# Side-chain preferences at a minibinder interface with a DUF1854 domain-containing protein

The surface that the binder covers on this DUF1854 domain-containing protein comprises a hydrophobic loop, a neighbouring patch with an exposed tryptophan and a glutamate, and strands that mix arginines with aliphatic side chains. The binder is a minibinder of 67 residues.

Target sequence: MSAEFTLVFDAYGKLVVTLADGTQHVGALVARAFPIATPDQCISILSAEGKELAWVESLNDLPANERDIVAQALQGREFMPEILRLDGVNSFSTPSVWRVQTNRGSAQLVLKGEEDIRRLSATRLIVADAHGVQFLIRDLPSLDRHTRKLLDRFL

Starting binder sequence: SKEQMKEAVEYLKKNGFKAEIDGNIVLVELPYDKKPKEIRDLLVEKNGKGYIENFIVDPIQLTKDEQ

In silico complex, binder last:
Amino acid sequence: MSAEFTLVFDAYGKLVVTLADGTQHVGALVARAFPIATPDQCISILSAEGKELAWVESLNDLPANERDIVAQALQGREFMPEILRLDGVNSFSTPSVWRVQTNRGSAQLVLKGEEDIRRLSATRLIVADAHGVQFLIRDLPSLDRHTRKLLDRFL
Amino acid sequence: SKEQMKEAVEYLKKNGFKAEIDGNIVLVELPYDKKPKEIRDLLVEKNGKGYIENFIVDPIQLTKDEQ
């Protein structure tokens, strides 16, 4: 864990990785291997050419400086909005308009039919709205009680 | 792309994993004693590092009881 690599953003905003042997790679990238299941784990640090320079099991295993740099580099690489809370629905019959809070801000989604709620696992759902935008419910049991009660009417 | 997702699923199956496509997501059952990195390594071997930017993979970790 310690001394595997260090990270810095240079004056041009490029990510620079220094490996344990002192080798530096300018223009490195970070990528989530499993952006839905483990957004803060299983992260690859890649050279500009696409070679994996380091594998990060969990962001929590990194020293604070490297963790903050990786988290910053991952910003804007989200694949879909994540529903954090339902504030309300206009109807329990579809089509239904859901007012939601997401990790990208407040939004309204139109659920055309209950078939557009796809269960990926016991706790994980994808909700496709009428405009083709997919919203993630990452962990159903962790949502607040009001949200869970609203969702139960459609599940 | 859809072709890349189909190729990924077939490669995962060839290597003993249960996998399928659901929408734009490749779903993979991960046996209780295996780690997500094993899925990642297979996909890099087959699809290169570009898979991370081309389609979503979601491993479903099985517990010992779920078999």

Initially, the binder's second helix lies against target Phe34 and Trp55, its third strand follows the target loop from Phe34 to Ala37, and its first two strands face target Arg118, Leu120 and Ile126. All structures and binding outcomes here are computed, and none has experimental support. Each candidate is built on the running best and compared with it, and substitutions always refer to the binder.

## The second helix and the following loop

Applied to the starting binder, p.Lys37Tyr yields a much looser predicted binder. Lys37, in the second helix, rests against target Trp55, whereas the tyrosine variant cannot be placed reliably. A flexible, cationic chain may suit the indole face better than a rigid ring.

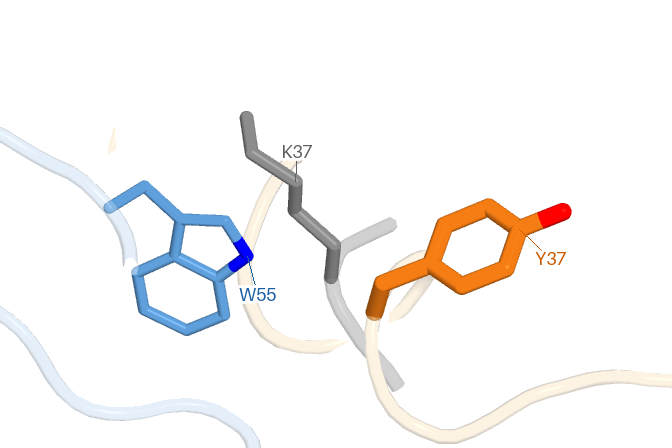
The p.Lys37Tyr substitution beside target Trp55, with the old side chain gray, the new one orange and target residues blue. These views use one predicted model apiece and draw its polar contacts as dashes; only those that persist from model to model count as bonds in the text.

As a result of p.Gly50Pro, predicted affinity is gained. The loop glycine has no stable partner, while proline meets target Leu46, which binder Lys49 releases, and binder Tyr51 gains a hydrogen bond to the backbone of target Ala33. Proline plausibly stiffens the loop while adding nonpolar surface. This candidate becomes the running best.

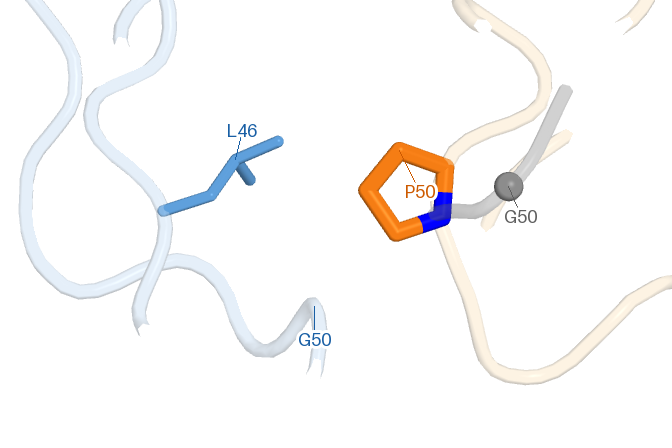
The p.Gly50Pro substitution near target Leu46 and Gly50, with the old binder laid onto the new pose.

## The first two strands and accompanying sites

In terms of modelled binding, p.Asp22Phe is a step backward. This first-strand position trades a salt bridge with target Arg118 for packing against target Asp116, Arg118, Ile126 and Ala128. Elsewhere, binder Ile56 leaves target Ile36 and binder Asp58 loses its salt bridge to target Arg124, losses that may outweigh the new packing.

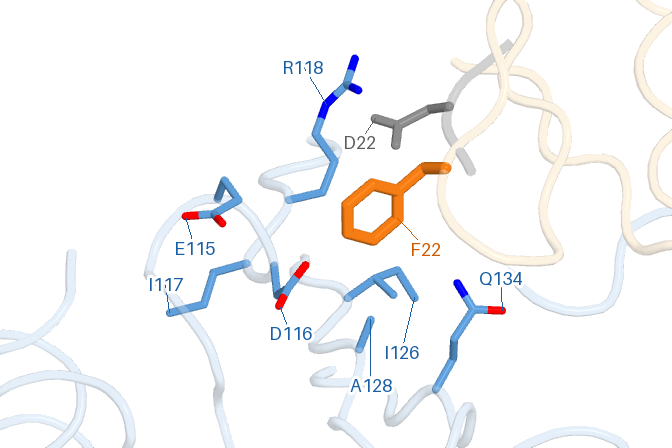
The p.Asp22Phe substitution among target Asp116, Arg118, Ile126 and Ala128.

Two changes are made together, p.Leu27Lys and p.Lys37Leu, and the predicted outcome is a steep decline. Beforehand, second-strand Leu27 contacts target Leu120 and binder Lys37 contacts target Trp55; afterwards, no dependable complex emerges. Either a charge beside the leucine or the loss of one beside the indole could be responsible.

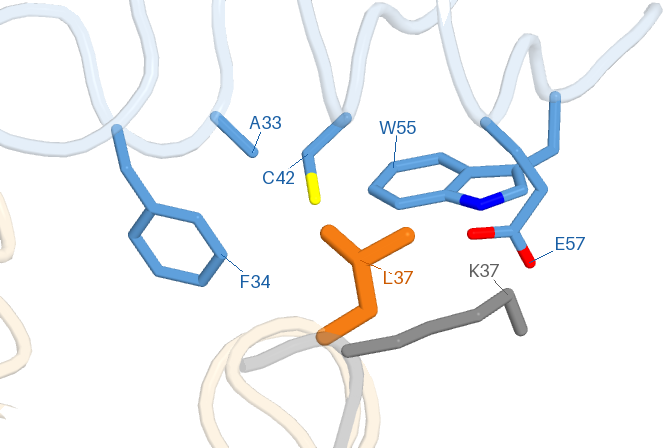
The p.Lys37Leu substitution near target Phe34 and Trp55, laid onto the earlier pose.

The computed effect of p.Asp22Phe with p.Glu53Phe is a large reduction in binding. Binder Phe22 packs much as it does alone, but loop position 53 exchanges a salt bridge with target Arg77 for glancing contact with target Leu29 and Arg77. Since p.Asp22Phe alone costs less, losing the glutamate probably adds to the penalty.

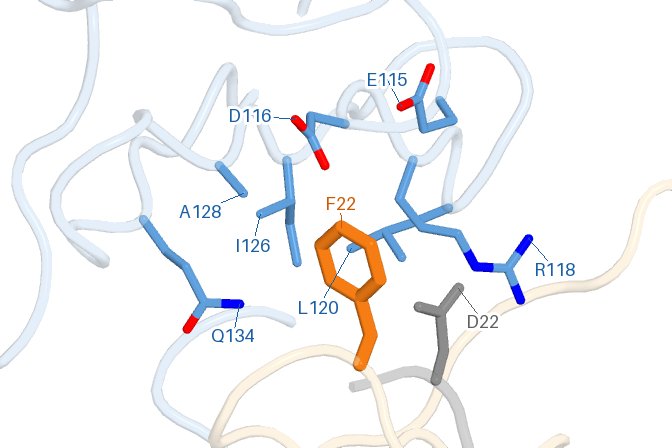
The p.Asp22Phe substitution beside target Asp116, Arg118, Leu120 and Ile126.

## The third strand and accompanying sites

The variant combining p.Lys37Phe and p.Asp58Gln is expected to bind far less tightly than the running best. Third-strand Asp58 normally touches target Ile36 and forms a salt bridge with target Arg124, which neutral glutamine cannot reproduce. The lysine on target Trp55 is also removed, and without a trustworthy model the effects remain inseparable.

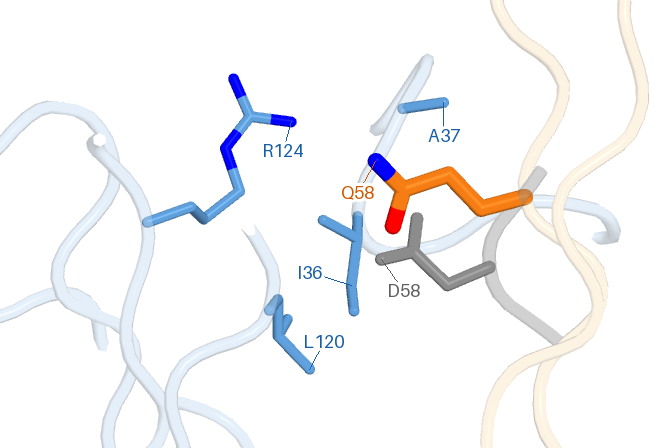
The p.Asp58Gln substitution near target Ile36, Ala37 and Arg124.

Applied together, p.Asn24Leu and p.Ile56Val yield a much looser binder in the prediction. Loop position 24 only grazes target Gln134 with either side chain. In the third strand, valine retains target Pro35 and Ile36 but no longer reaches Phe79, suggesting that the shorter side chain underfills this hydrophobic patch.

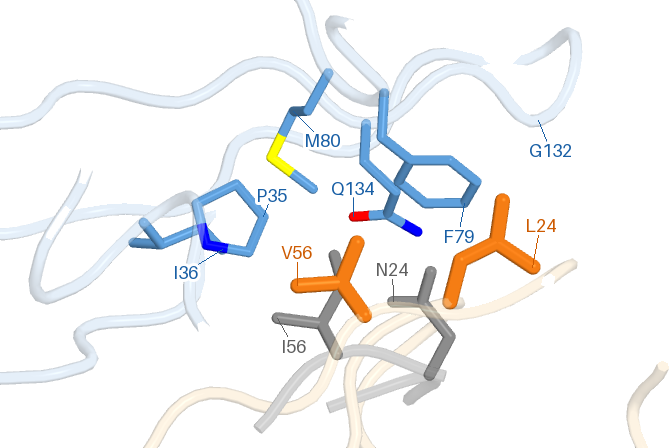
The p.Ile56Val and p.Asn24Leu substitutions with target Pro35, Ile36, Phe79 and Gln134.

As a result of p.Arg40Gln and p.Pro59Asp, much predicted affinity is lost. Helical Arg40 lies against target Phe34 and Trp55 and pairs with Glu52, while binder Pro59 covers target Phe34 and Ala37. The variant has no reliable placement, perhaps because it removes a salt bridge and brings a carboxylate to a nonpolar surface.

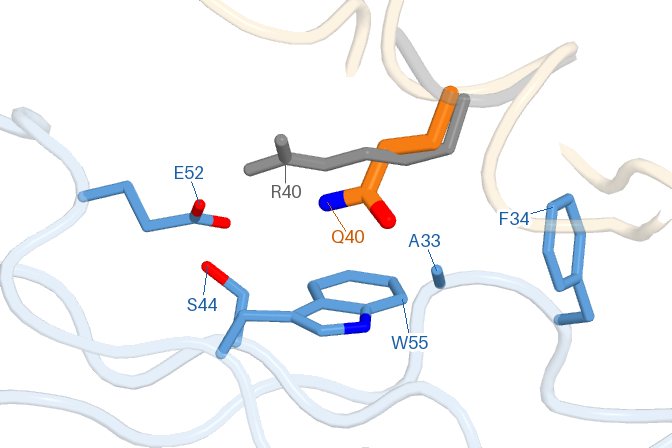
The p.Arg40Gln substitution near target Phe34, Glu52 and Trp55, laid onto the earlier pose.

## The aromatic patch and its periphery

In terms of computed binding, p.Asp22Trp with p.Ile39Trp is a long step backward. The pair removes the aspartate's salt bridge to target Arg118 and replaces a helical isoleucine resting on target Phe34. Two indoles may be too bulky, although the model is too uncertain to show this.

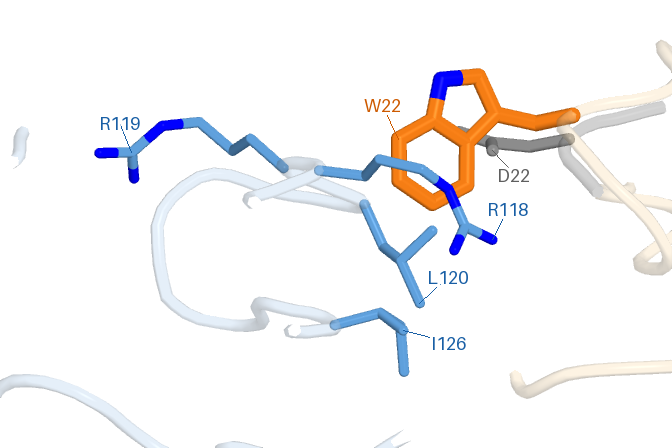
The p.Asp22Trp substitution near target Arg118 and Leu120, laid onto the earlier pose.

The binder next receives p.Pro50His and p.Val57Met, and predicted binding declines sharply. Compact nonpolar residues, on target Leu46 and Phe34 respectively, give way to larger, more flexible ones. No credible arrangement results, so neither substitution can be singled out.

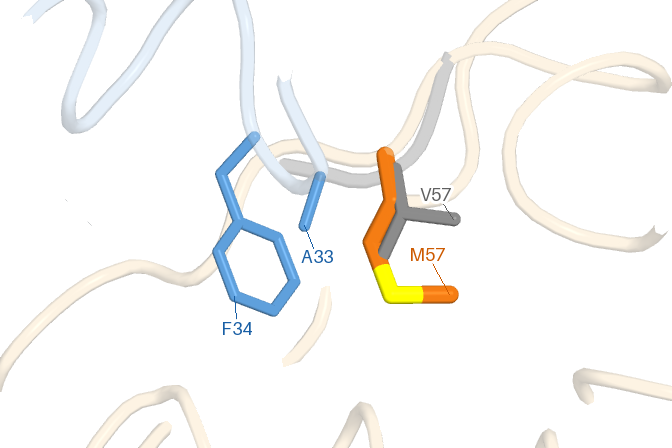
The p.Val57Met substitution beside target Ala33 and Phe34.

The effect of p.Lys37Tyr, now in the binder carrying Pro50, is again a large reduction in predicted binding. Here the tyrosine can be placed: it abandons target Trp55 and merely brushes target Phe34. This supports the inference that the lysine's contact with tryptophan matters.

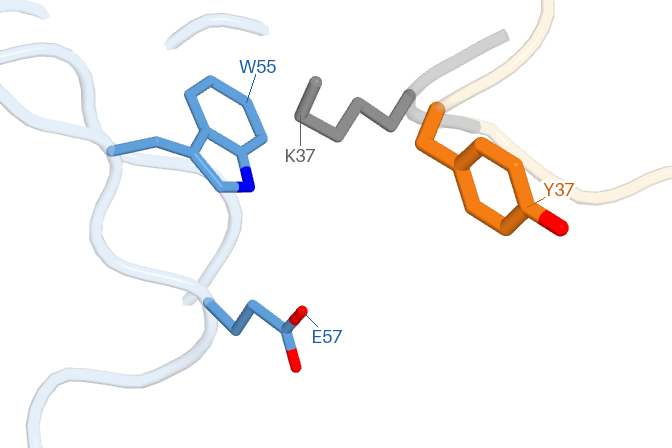
The p.Lys37Tyr substitution with target Trp55 and Glu57.

The variant bearing p.Asn24Tyr and p.Asp58Gly is expected to bind much less tightly, and its position on the target is unresolved. Binder Asn24 has only marginal contact with target Gln134 to lose. Glycine at 58, however, deletes the side chain that meets target Ile36 and Arg124, and may also loosen the strand.

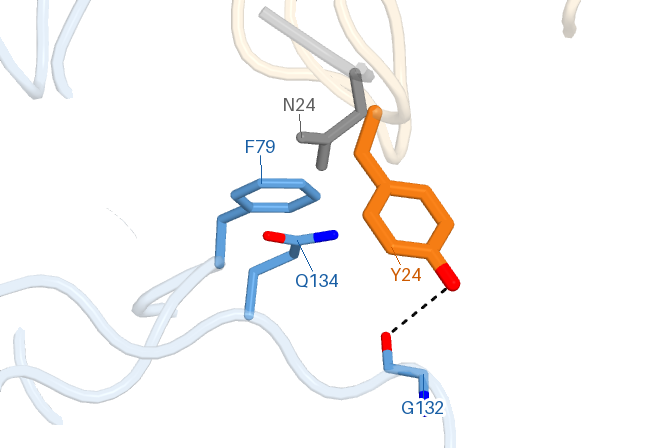
The p.Asn24Tyr substitution near target Phe79, Gly132 and Gln134.

Applied to the running best, p.Pro36Met yields a far looser modelled binder. Proline in the second helix sits against target Phe34, whereas the methionine variant finds no convincing fit. The site may lack room for a long side chain, or may depend on proline's backbone geometry.

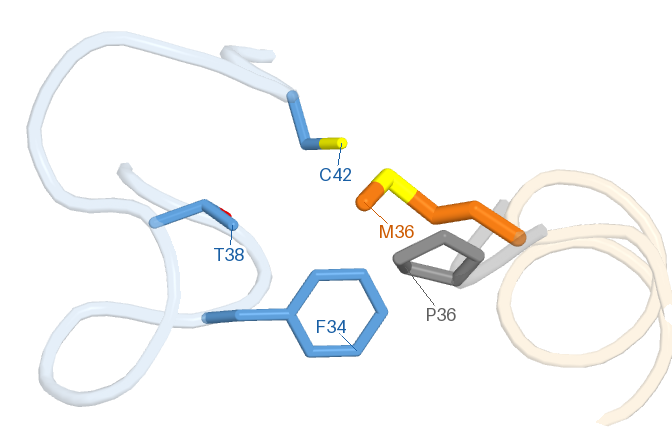
The p.Pro36Met substitution near target Phe34, Thr38 and Cys42, laid onto the earlier pose.

## The loop leading into the third strand

As a result of p.Ile52Asp and p.Ile56Phe, predicted affinity is lost. The loop isoleucine covers target Ala31 and Ala33, while aspartate finds no lasting partner, as might be expected of a charge facing methyl groups. Binder Phe56 keeps target Pro35 and Phe79 but loses Ile36, so both substitutions may contribute.

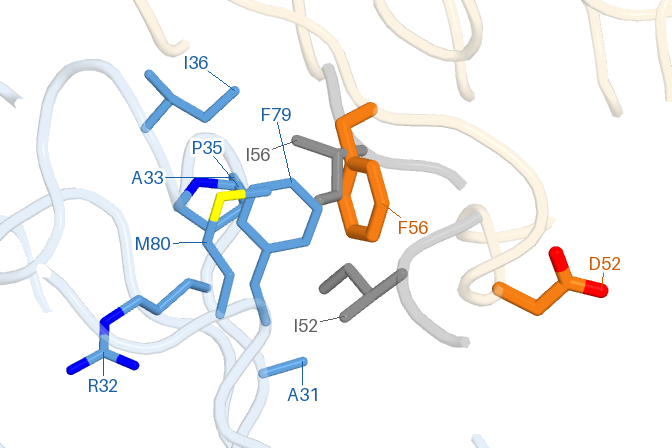
The p.Ile56Phe and p.Ile52Asp substitutions with target Ala31, Ala33, Pro35, Ile36 and Phe79.

In terms of predicted binding, p.Pro50Asn with p.Ile56Met is a step backward. Methionine keeps the isoleucine's partners and adds target Met80, but asparagine lets go of target Leu46, and binder Tyr51 loses its hydrogen bond. The extra reach apparently fails to compensate for a less engaged loop.

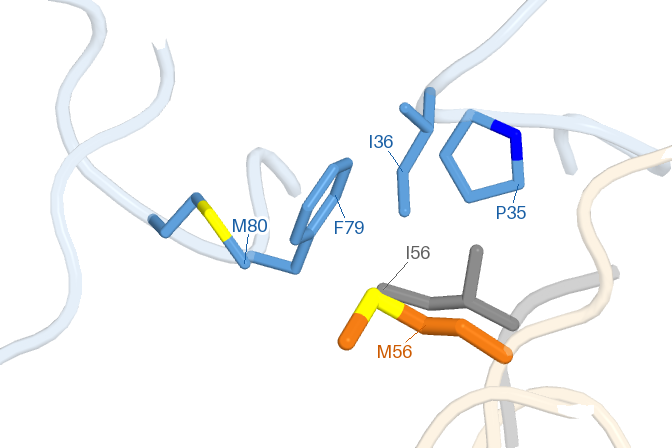
The p.Ile56Met substitution among target Pro35, Ile36, Phe79 and Met80.

## The contacts around target Phe34

Two changes are made, p.Arg40His and p.Pro59Phe, and the predicted outcome is an improvement. Histidine replaces the salt bridge to target Glu52 with a hydrogen bond, retaining target Phe34 and Trp55 and adding Ala33. Phenylalanine keeps target Phe34 and Ala37, extends to Thr38, and hydrogen-bonds through its backbone to target Arg124. Both rings plausibly broaden the packing, but their contributions are not separated. Both are carried forward.

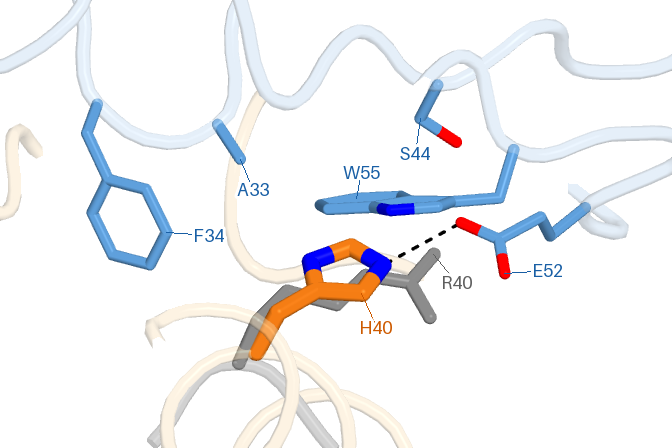
The p.Arg40His substitution among target Ala33, Phe34, Glu52 and Trp55.

The effect of p.His40Leu, judged against this new running best, is a large reduction in computed binding. Leucine retains only target Trp55, giving up Ala33, Phe34 and the hydrogen bond to Glu52. Hydrophobicity alone therefore seems insufficient beside the target's carboxylate.

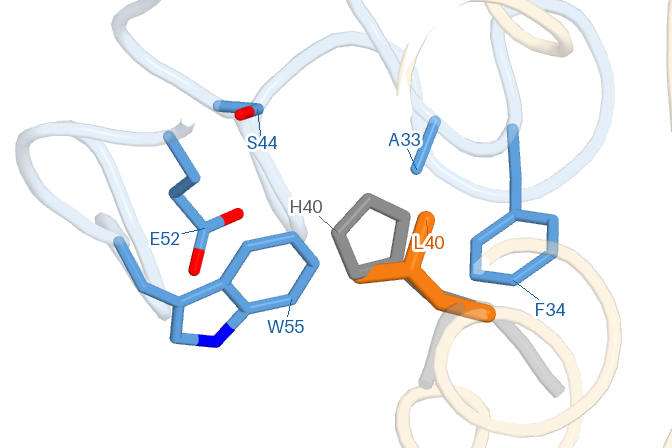
The p.His40Leu substitution with target Ala33, Phe34, Glu52 and Trp55.

Taken alone, p.Pro36Thr is expected to make binding less tight. Threonine touches target Phe34 and Cys42 just as proline does, so its own contacts do not explain the result. Binder His40 does lose target Phe34, which may reflect a shift of the helix.

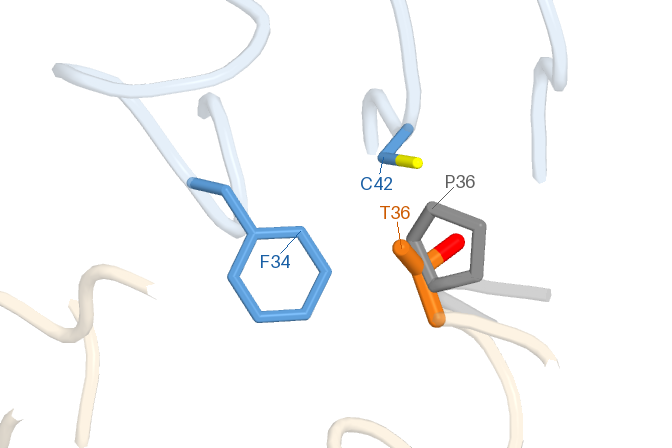
The p.Pro36Thr substitution beside target Phe34 and Cys42.

## The first strand and its adjoining loop

Applied together, p.Asp22Phe and p.Gly23Tyr yield a tighter predicted binder, and both are retained. Phenylalanine again exchanges the salt bridge for packing on target Asp116, Arg118, Ile126 and Ala128, while binder Glu20 pairs with that arginine. Where glycine scarcely reaches target Arg118, tyrosine lies against target Asp116 and Ala128 and hydrogen-bonds to the aspartate. Tyrosine may tip the balance, but it is never tested alone, and the background has changed since the earlier Phe22 candidates.

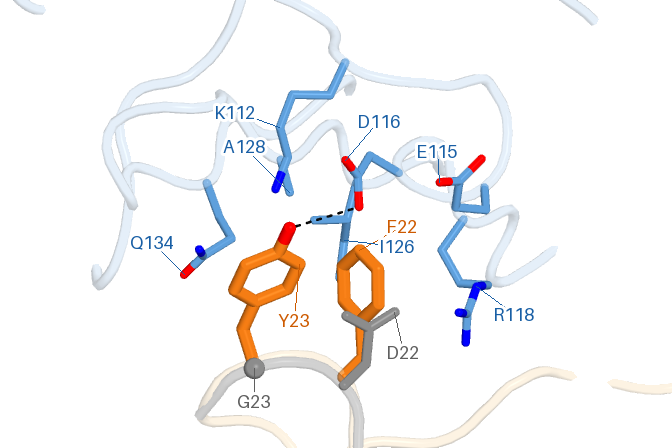
The p.Asp22Phe and p.Gly23Tyr substitutions near target Asp116, Arg118, Ile126 and Ala128, with the old binder laid onto the new pose.

## The interface as a whole

This last candidate is the best overall, carrying p.Asp22Phe, p.Gly23Tyr, p.Arg40His, p.Gly50Pro and p.Pro59Phe. Its interface is modelled with confidence, and it is predicted to bind far better than the starting design.

Final binder sequence: SKEQMKEAVEYLKKNGFKAEIFYNIVLVELPYDKKPKEIHDLLVEKNGKPYIENFIVDFIQLTKDEQ

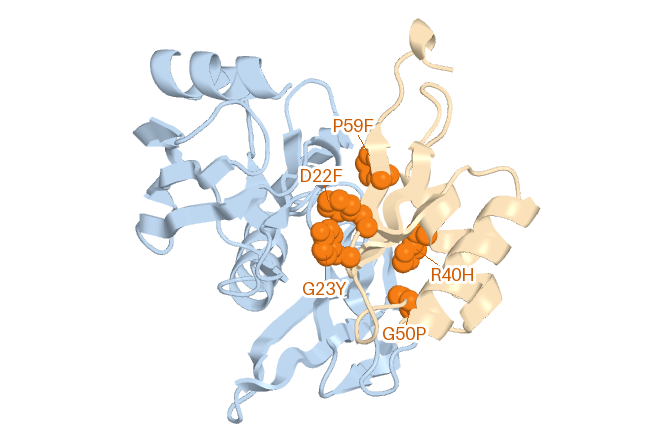
The final complex, with the target pale blue, the binder pale orange and side chains that differ from the start as orange spheres.

The predictions favor a binder that surrounds target Phe34 with nonpolar side chains, here Pro36, Ile39, Val57 and Phe59, and lays Lys37 against target Trp55. Binder position 40 appears to need both packing and a polar link to target Glu52, which histidine supplies. The binder's Pro50, Ile52 and Ile56 cover the hydrophobic margins at target Leu46, Ala31 and Phe79, while its Asp58 hydrogen-bonds to the backbone of target Ile36 and Ala37. Near target Asp116 and Arg118, the favored arrangement is the aromatic pair Phe22 and Tyr23, with binder Glu20 supplying the salt bridge.

The predictions most directly disfavor tyrosine at binder position 37, leucine at 40, methionine or threonine at 36, and Phe22 introduced alone. Paired substitutions suggest, less directly, avoiding charges against nonpolar patches, a shorter side chain at 56, and removal of the acidic residues at 53 and 58.